# Ranking nanobody variants against dTDP-4-dehydrorhamnose 3,5-epimerase

The starting design is a 119-residue nanobody that sits against a patch of strands and loops on bacterial dTDP-4-dehydrorhamnose 3,5-epimerase. All structures and binding effects here are model predictions, and none is an experimental measurement.

Target sequence: MMKIVATAIPGCYQIITDIRRDDRGSFVKVFHEDIFREHGLATDFREEYYSTSQRNVIRGLHFQTPPHDHAKLVYCTHGAVMDVALDLRKGSPMYGQHITLELSAENGHMLYLPAGLAHGFCSLSDQSLMVYKVTTTYAPNNDGGVLWNSAGIAWPVQDPVMSPRDGTFPALAAFDSPFVYAANAGAGA

Starting binder sequence: EVQLVESGGGLVQPGGSLRLSCAASGFTLSDYWMSWVRQAPGKGLEWIGRIFTSGYTDYNPSLQSLVTISRDNSKNTLYLQMNSLRAEDTATYYCARIDTSGGGGFDYWGQGTTVTVSS

Backbone model:
């Protein structure tokens, strides 16, 4: 049974999948509309994509800004990553703070990020495949980020492989966030 | 009950090698991020490195060429291999379990094993 586990960041959840294994391999259900709805998670994923990354690649920390902000569901189908969510919602008890967890094909874990969080990861395997589901489609004028090494994240690499763009984002301390925390977000009542 | 027990410390000559063990009980070691930490006499704690559940390892840059972390899941045991030991590597060595639910602090520690590097 899929299990939805709260993280320290309000509205951000670790999702533990039910991995069914037999002599053919494995089966993993990653999205179930009824389960997501019962837990108050978004179900209207509008775009899905994946990336492949070599060992020690860092991607992030990424978001889209309003009105094209979105919830994001991420998971790893090959290899392993150290995954990161950073809370950028003004007024959140966790503003400017982050969580980390391992996402891997072996563990089948996923991370659900509400709108207003930045996402990134570091590849821990020679190849990693990350799948992303988002509730709004790509909006290039709203695509942004926070600098990867400016949020106190204990990354496992000193000199990561990164896109030039990911190295140009503002540091967290200089970031004027457009995201606002709603105190009743993610509550089941 | 979660327990971590280090062993394998002792006296070793400069330039020597030593392998420390950390026997875990009360939990499955391979389900957690694990770390080695040391404390030289009169000094603060120094982080050595960690191992992720995937087996990926990262290290304190100043120690990276001298140490290797590994584990044996069938024995529920974590290892620290140390090579080319120097007098400054004299310390008590601890294994620790990383609590990933927050900022990555340590929730359980061993009692430590002492390594003395001396001619």
């Amino acid at each position: 049974m899929m299990k939805i586990v709260a993280t320290a960041i309000p509205g951000c959840y670790q999702i533990i999948t039910d991995i069914r294994r037999d002599d053919r391999g494995s089966f993993v259900k990653v999205f179930h509309e009824d389960i997501f709805r019962e837990h108050g998670l978004a179900t209207d994923f509008r775009e899905e994509y994946y990336s492949t990354s070599q060992r020690n690649v860092i991607r992030g920390l990424h978001f889209q800004t309003p009105p094209h902000d979105h919830a994001k569901l991420v998971y790893c189908t090959h290899g392993a990553v150290m995954d990161v969510a950073l809370d950028l919602r003004k007024g959140s008890p966790m503003y400017g703070q982050h969580i980390t967890l391992e996402l891997s094909a072996e563990n089948g874990h996923m991370l659900y990020l509400p709108a207003g969080l930045a996402h990134g990861f570091c590849s821990l395997s020679d190849q990693s495949l990350m799948v992303y589901k988002v509730t709004t489609t790509y909006a290039p004028n709203n695509d942004g980020g926070v600098l990867w090494n400016s949020a106190g994240i204990a990354w496992p690499v000193q000199d990561p492989v990164m896109s030039p763009r990911d190295g140009t984002f503002p540091a967290l301390a200089a970031f004027d966030s457009p995201f606002v925390y709603a105190a009743n977000a993610g509550a089941g009542a | 009950e979660v327990q971590l027990v280090e062993s394998g410390g002792g006296l070793v000559q400069p330039g020597g090698s030593l392998r420390l063990s950390c026997a875990a009980s009360g939990f499955t070691l391979s389900d957690y991020w694990m770390s080695w930490v040391r404390q030289a006499p009169g000094k603060g704690l120094e982080w050595i490195g960690r191992i992720f559940t995937s087996g990926y390892t990262d290290y304190n840059p100043s120690l990276q060429s001298l140490v290797t972390i590994s584990r044996d899941n069938s024995k529920n045991t974590l290892y620290l291999q140390m090579n080319s030991l120097r007098a400054e590597d004299t310390a008590t060595y601890y294994c620790a379990r990383i609590d990933t639910s927050g900022g990555g602090g340590f929730d359980y520690w061993g009692q430590g094993t002492t390594v003395t590097v001396s001619s």

Numbering runs sequentially along each chain and follows no antibody scheme.

CDR2 supplies most of the starting interface. Binder F52 lies against target M82, L124 and P156, while binder Y56 rests on target R55, L124 and P156 and hydrogen-bonds to N56. Binder T53 and S54 bond to target E102 through both backbone and side chain. Binder R50 bonds to the backbone of target A154, and binder D58 leans on target P156.

From CDR1, W33 covers target M82, L101 and E102 and also hydrogen-bonds to that glutamate. Framework residue P61 meets target Q158. Each candidate is compared with the parent sequence, meaning the best design up to that point.

## 1. Positions 53 and 56

If you change T to R at position 53 and Y to L at position 56, predicted binding goes down sharply. The model cannot place this candidate reliably, so only the parent's contacts are available to interpret. Arginine removes the hydroxyl that bonds to target E102, and leucine lacks both the ring that lies on target R55, L124 and P156 and a way to bond to N56. Either change could be responsible, and neither is kept.

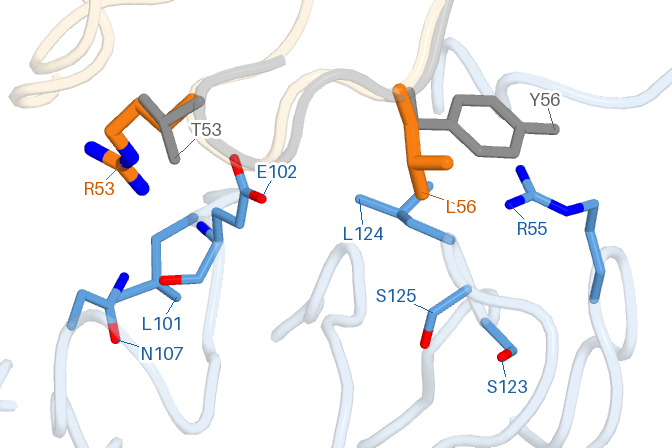
T to R at position 53 and Y to L at position 56 are overlaid on the parent pose, with old side chains gray, new ones orange, and target residues including R55, E102 and L124 blue. In every panel, a dashed line is a polar contact in that particular model; some don't hold up in repeat predictions, and the text doesn't count them.

## 2. Positions 100 and 101

The candidate with T to Y at position 100 and S to T at position 101 is predicted to perform better than the parent sequence. In CDR3, binder T100 only grazes target T100, whereas the tyrosine settles against target L101. At binder position 101, a faint contact with target A8 spreads to Q14, I99 and T100. Covering a leucine with a ring plausibly helps, though the changes are not separated. Both carry forward.

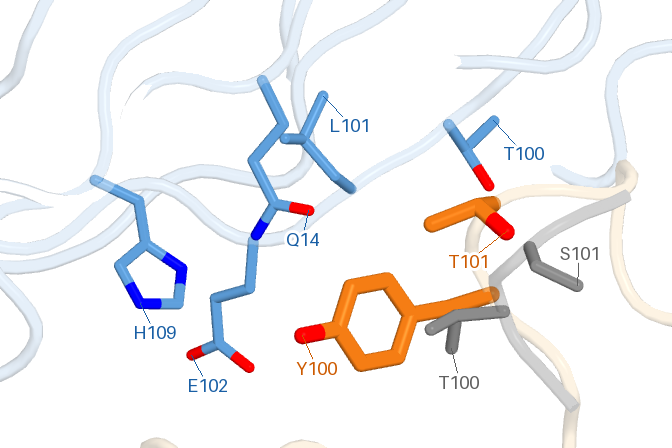
T to Y at position 100 and S to T at position 101 appear beside target Q14, T100 and L101.

## 3. Position 54

The predicted effect of S to K at position 54 on binding is strongly negative. The parent's serine bonds to target E102 through its backbone and hydroxyl, and the candidate has no dependable pose. Lysine complements glutamate in charge, but its long chain probably fits poorly where CDR2 approaches so closely. Serine stays.

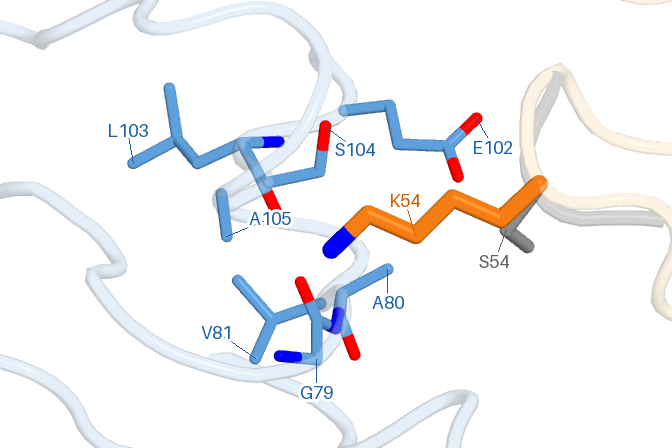
S to K at position 54 is overlaid on the parent pose near target A80, E102 and S104.

## 4. Positions 33, 56 and 101

When introduced together, W to F at position 33, Y to K at position 56 and T to S at position 101 severely impair modelled binding. No convincing complex forms. Phenylalanine lacks the indole NH that bonds to target E102 and offers less surface to M82, T100 and L101. Lysine replaces a ring with a positive charge beside target R55, while serine trims a residue making only light contacts. The first two look costlier, but that is an inference. The parent stands.

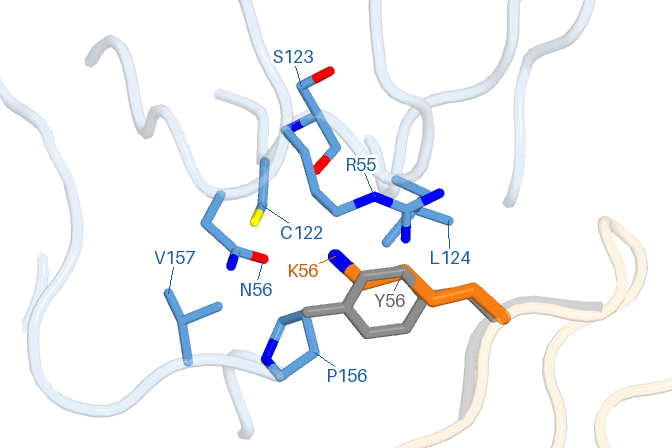
Y to K at position 56 is overlaid on the parent pose near target R55, N56, L124 and P156.

## 5. Position 56

If you change Y to M at position 56 alone, computed binding falls steeply, and the binder's placement becomes uncertain. Methionine is hydrophobic, but it cannot reproduce a flat ring against target R55, L124 and P156 or the hydrogen bond to N56. Nonpolar bulk alone seems insufficient here, and tyrosine is retained.

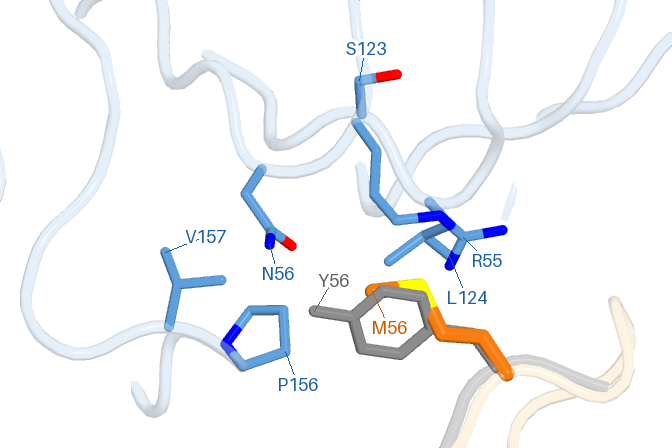
Y to M at position 56 is superimposed on the parent pose beside target R55, N56, L124 and P156.

## 6. Positions 50, 52 and 56

The candidate with R to K at position 50, F to Y at position 52 and Y to D at position 56 performs far worse than the parent sequence in the model. It yields no reliable pose. Lysine may not reach the backbone of target A154, tyrosine brings a hydroxyl toward nonpolar M82, L124 and P156, and aspartate gives up ring packing on the same patch. Their shares of the loss are unknown, and all are dropped.

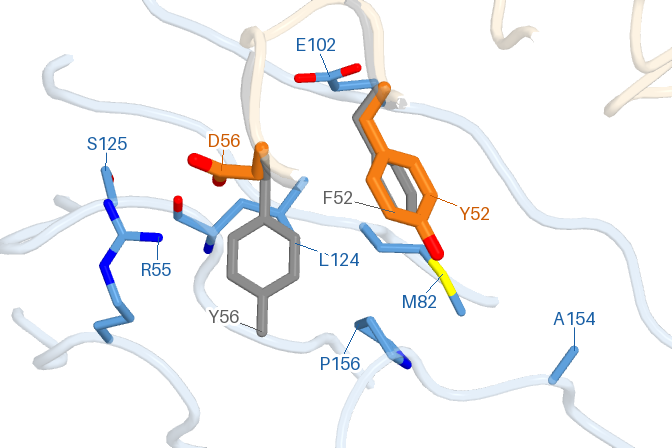
F to Y at position 52 and Y to D at position 56 are overlaid on the parent pose near target R55, M82, L124 and P156.

## 7. Position 58

The effect of D to L at position 58 on predicted binding is strongly negative. Aspartate rests against target P156, a surface that leucine might be expected to suit, yet the candidate cannot be placed with confidence. The contacts do not explain this result. Aspartate remains.

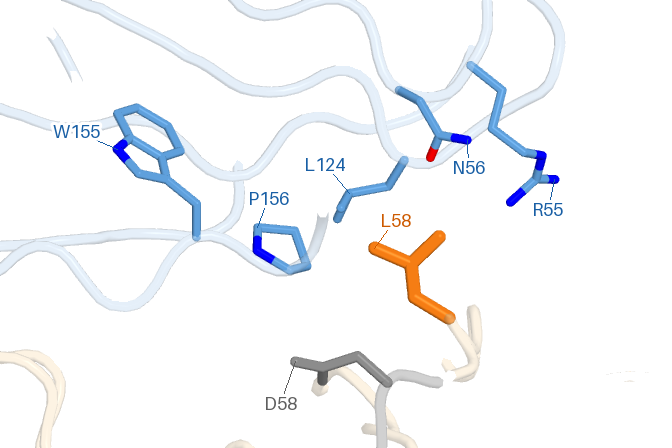
D to L at position 58 is shown with target L124, W155 and P156.

## 8. Position 53

When introduced into this binder, T to P at position 53 greatly impairs predicted binding and leaves no trustworthy pose. Proline has neither the backbone NH nor the hydroxyl that threonine offers target E102. It also restricts the backbone, so it may distort CDR2. The change is discarded.

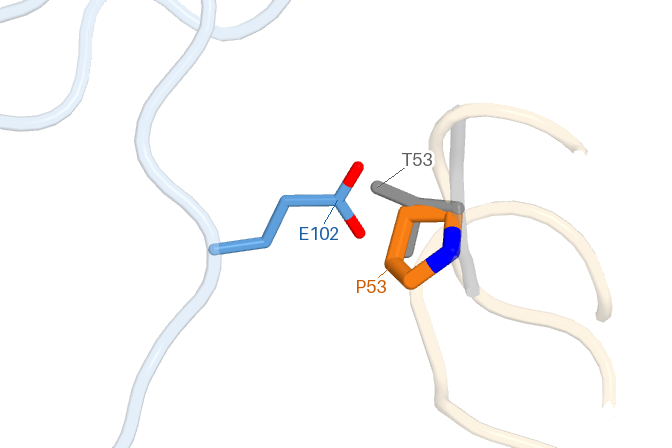
T to P at position 53 is overlaid on the parent pose beside target E102.

## 9. Position 53

If you change T to R at position 53 on its own, expected binding drops sharply. This half of candidate 1 is therefore enough to unsettle the modelled complex. A salt bridge to target E102 is conceivable, but the large charged group may be unable to sit there while preserving the backbone hydrogen bond. The parent is unchanged.

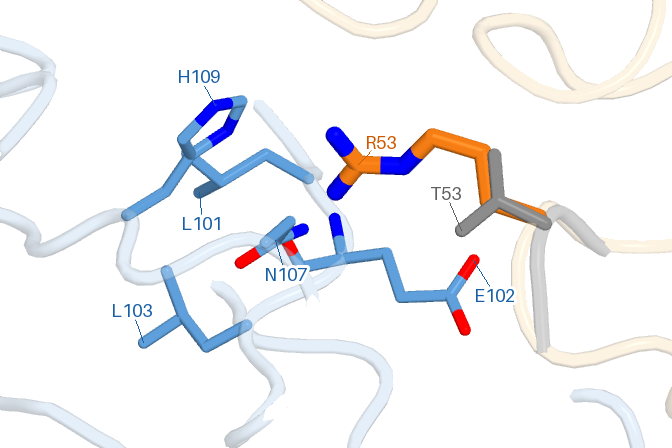
T to R at position 53 is overlaid on the parent pose near target E102, N107 and H109.

## 10. Positions 52 and 100

The candidate with F to R at position 52 and Y to I at position 100 is predicted to perform far worse than the parent sequence. No clear binding arrangement emerges. Arginine would put a charge against target M82, L124 and P156, which is probably costly, while isoleucine removes the ring lying on target L101. Neither effect is isolated, and neither change is kept.

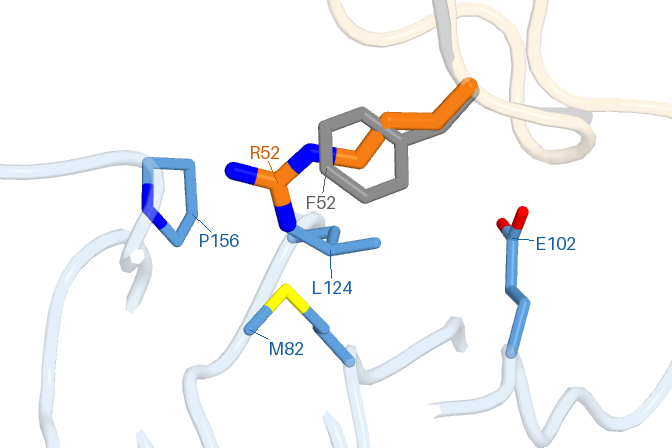
F to R at position 52 is superimposed on the parent pose among target M82, L124 and P156.

## 11. Position 53

The effect of T to G at position 53 on computed binding is positive. Glycine gives up the side-chain hydrogen bond to target E102 but keeps the backbone one, so the hydroxyl appears dispensable. Extra flexibility may let CDR2 sit more comfortably, although the contacts alone do not account for the gain. This becomes the parent sequence.

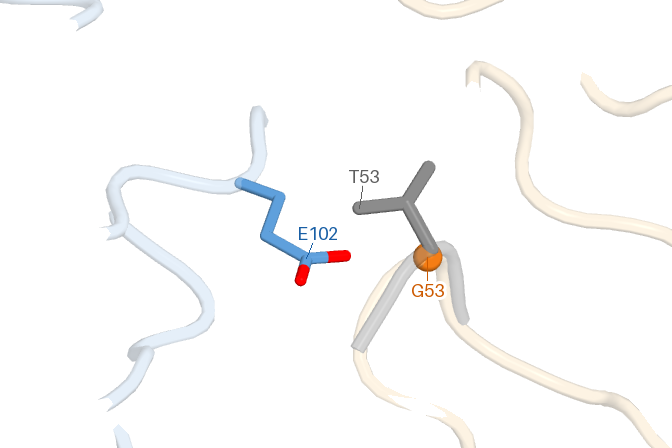
T to G at position 53 is shown beside target E102.

## 12. Positions 52, 53 and 101

When introduced together, F to L at position 52, G to E at position 53 and T to P at position 101 badly impair predicted binding. The pose is unresolved. Leucine offers less surface to target M82, L124 and P156, glutamate may repel target E102, and proline could bend CDR3 where it brushes target A8 and I99. Any of these might contribute, and the parent stands.

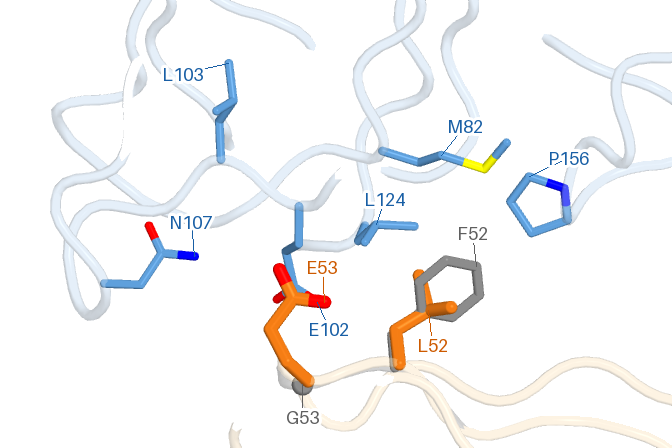
F to L at position 52 and G to E at position 53 are overlaid on the parent pose near target M82, E102, L124 and P156.

## 13. Positions 52, 54 and 102

If you change F to P at position 52, S to N at position 54 and G to N at position 102, modelled binding goes far down, with no credible pose. Proline removes the ring on the target's hydrophobic patch. The asparagines add bulk where the binder's backbone bonds to target E102 and where CDR3 skims target H98, I99 and T100. The cause cannot be narrowed further, and none carries forward.

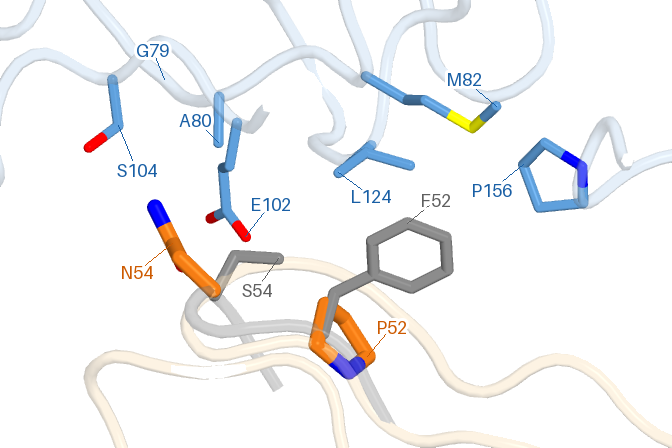
F to P at position 52 and S to N at position 54 are overlaid on the parent pose near target A80, M82, E102 and L124.

## 14. Positions 100, 101 and 102

The candidate with Y to S at position 100, T to L at position 101 and G to K at position 102 is predicted to outperform the parent sequence. In the current parent, these CDR3 residues touch the target only lightly. Now binder S100 hydrogen-bonds to the backbone of target T100, and binder L101 nestles against target Q14 and L101. Binder K102 merely brushes target A8.

A small polar residue beside a larger hydrophobic one seems to suit these strands, which present both backbone groups and nonpolar surface. The gain belongs to the set, and all three changes carry forward.

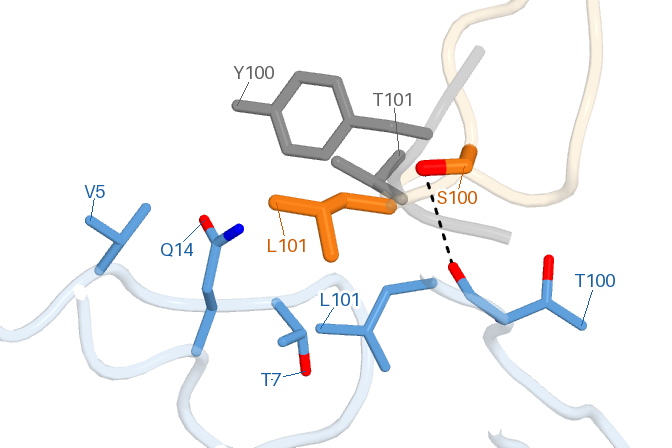
Y to S at position 100 and T to L at position 101 appear with target Q14, T100 and L101.

## 15. Positions 53, 58 and 100

The combined effect of G to M at position 53, D to S at position 58 and S to T at position 100 on predicted binding is roughly neutral. Methionine keeps the backbone bond to target E102 and lies against that residue, and binder S58 still meets target P156. Binder F52 gains packing on E102, and S54 gains a side-chain bond to it.

In CDR3, however, the bond to the backbone of target T100 disappears, and binder L101 loses its packing against target L101. Gains and losses may cancel. The parent is retained.

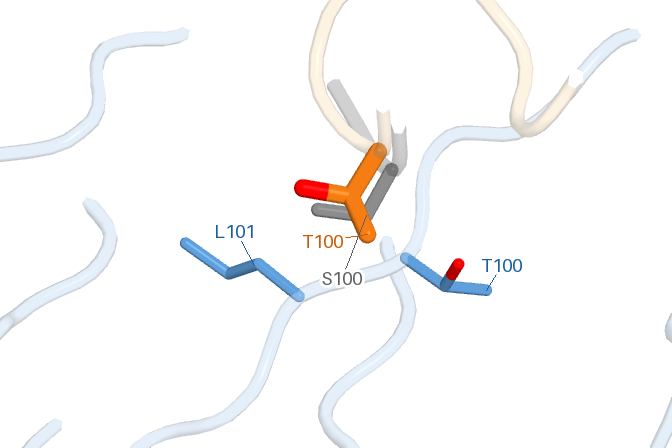
S to T at position 100 is shown beside target T100 and L101.

## 16. Positions 53 and 101

When introduced into this binder, G to T at position 53 and L to S at position 101 strongly impair computed binding. Binder T53 and S54 regain side-chain bonds to target E102. Binder S101, though, only grazes target A8, I99 and T100, where leucine sits firmly on Q14 and L101. Lost packing probably matters, but threonine also ranks below glycine in candidate 11, so both changes may contribute. Neither is kept.

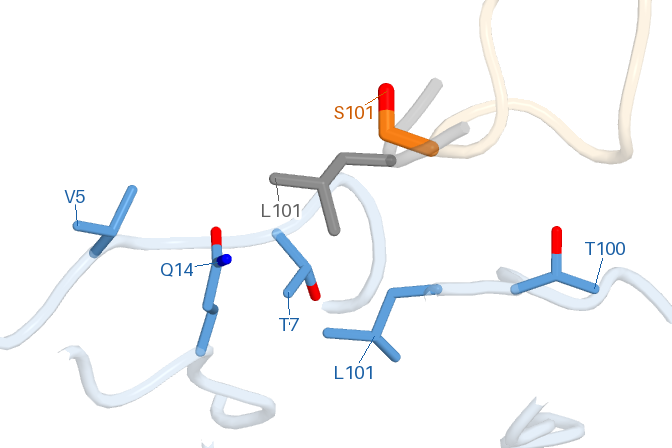
L to S at position 101 is shown with target Q14, T100 and L101.

## 17. Positions 54, 58 and 102

If you change S to R at position 54, D to P at position 58 and K to R at position 102, predicted binding falls sharply and no reliable pose remains. Arginine at 54 may crowd the approach to target E102, as suspected for lysine. Proline could strain the binder's backbone near target P156, while the conservative change at 102 affects only a slight contact with target A8. These effects are not separated, and the parent stays.

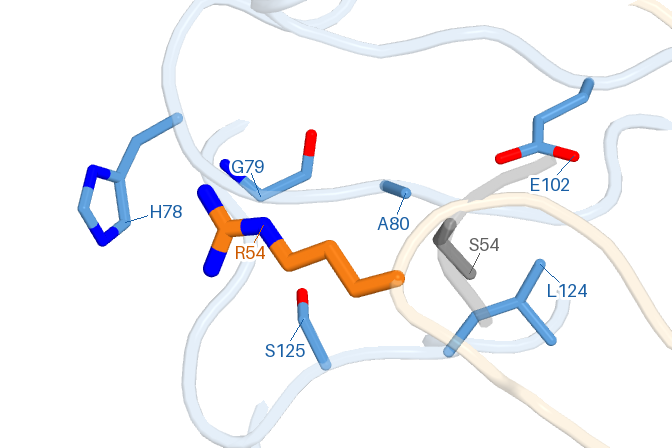
S to R at position 54 is overlaid on the parent pose near target G79, A80 and E102.

## The highest-ranked design

Candidate 14 is the best overall, with predicted binding far better than that of the start. It differs from the start by T to G at position 53, T to S at position 100, S to L at position 101 and G to K at position 102, and its interface is modelled with confidence.

Final binder sequence: EVQLVESGGGLVQPGGSLRLSCAASGFTLSDYWMSWVRQAPGKGLEWIGRIFGSGYTDYNPSLQSLVTISRDNSKNTLYLQMNSLRAEDTATYYCARIDSLKGGGFDYWGQGTTVTVSS

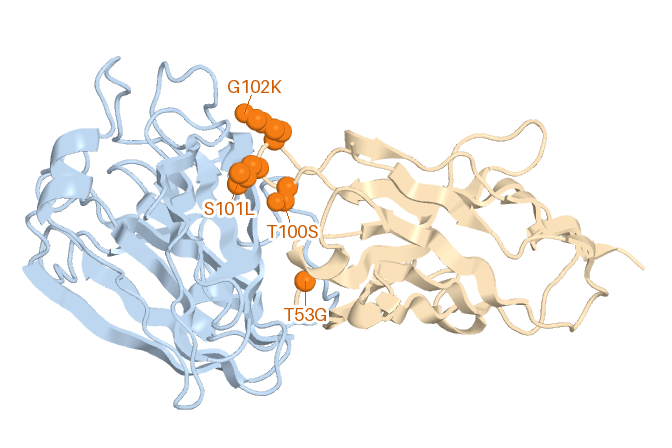
The final complex is shown with the target pale blue, the binder pale orange and the side chains that differ from the start as orange spheres.

## What this target wants from a binder

The predictions favor an aromatic core at the interface: binder W33 across the target strand bearing E102, F52 on target M82, L124 and P156, and Y56 beside it, bonding to target N56. Only the tyrosine is tested alone, so the case for W33 and F52, and for R50 at the backbone of target A154, rests on contacts and combined changes.

Around target E102, the predictions favor backbone hydrogen bonds from glycine at binder position 53 and serine at 54. Methionine at 53 is tolerated in one combination, so small size is not a strict requirement there. In CDR3, the preferred combination has serine at 100 bonding to the target backbone and leucine at 101 against target Q14 and L101, with lysine at 102 making little contact.

The substitutions to avoid, each predicted to be very costly alone, are arginine or proline at 53, lysine at 54, methionine at 56 and leucine at 58, where aspartate or, in one combination, serine is accommodated. Neither an opposite charge near target E102 nor extra hydrogen bonds to it guarantees better predicted binding.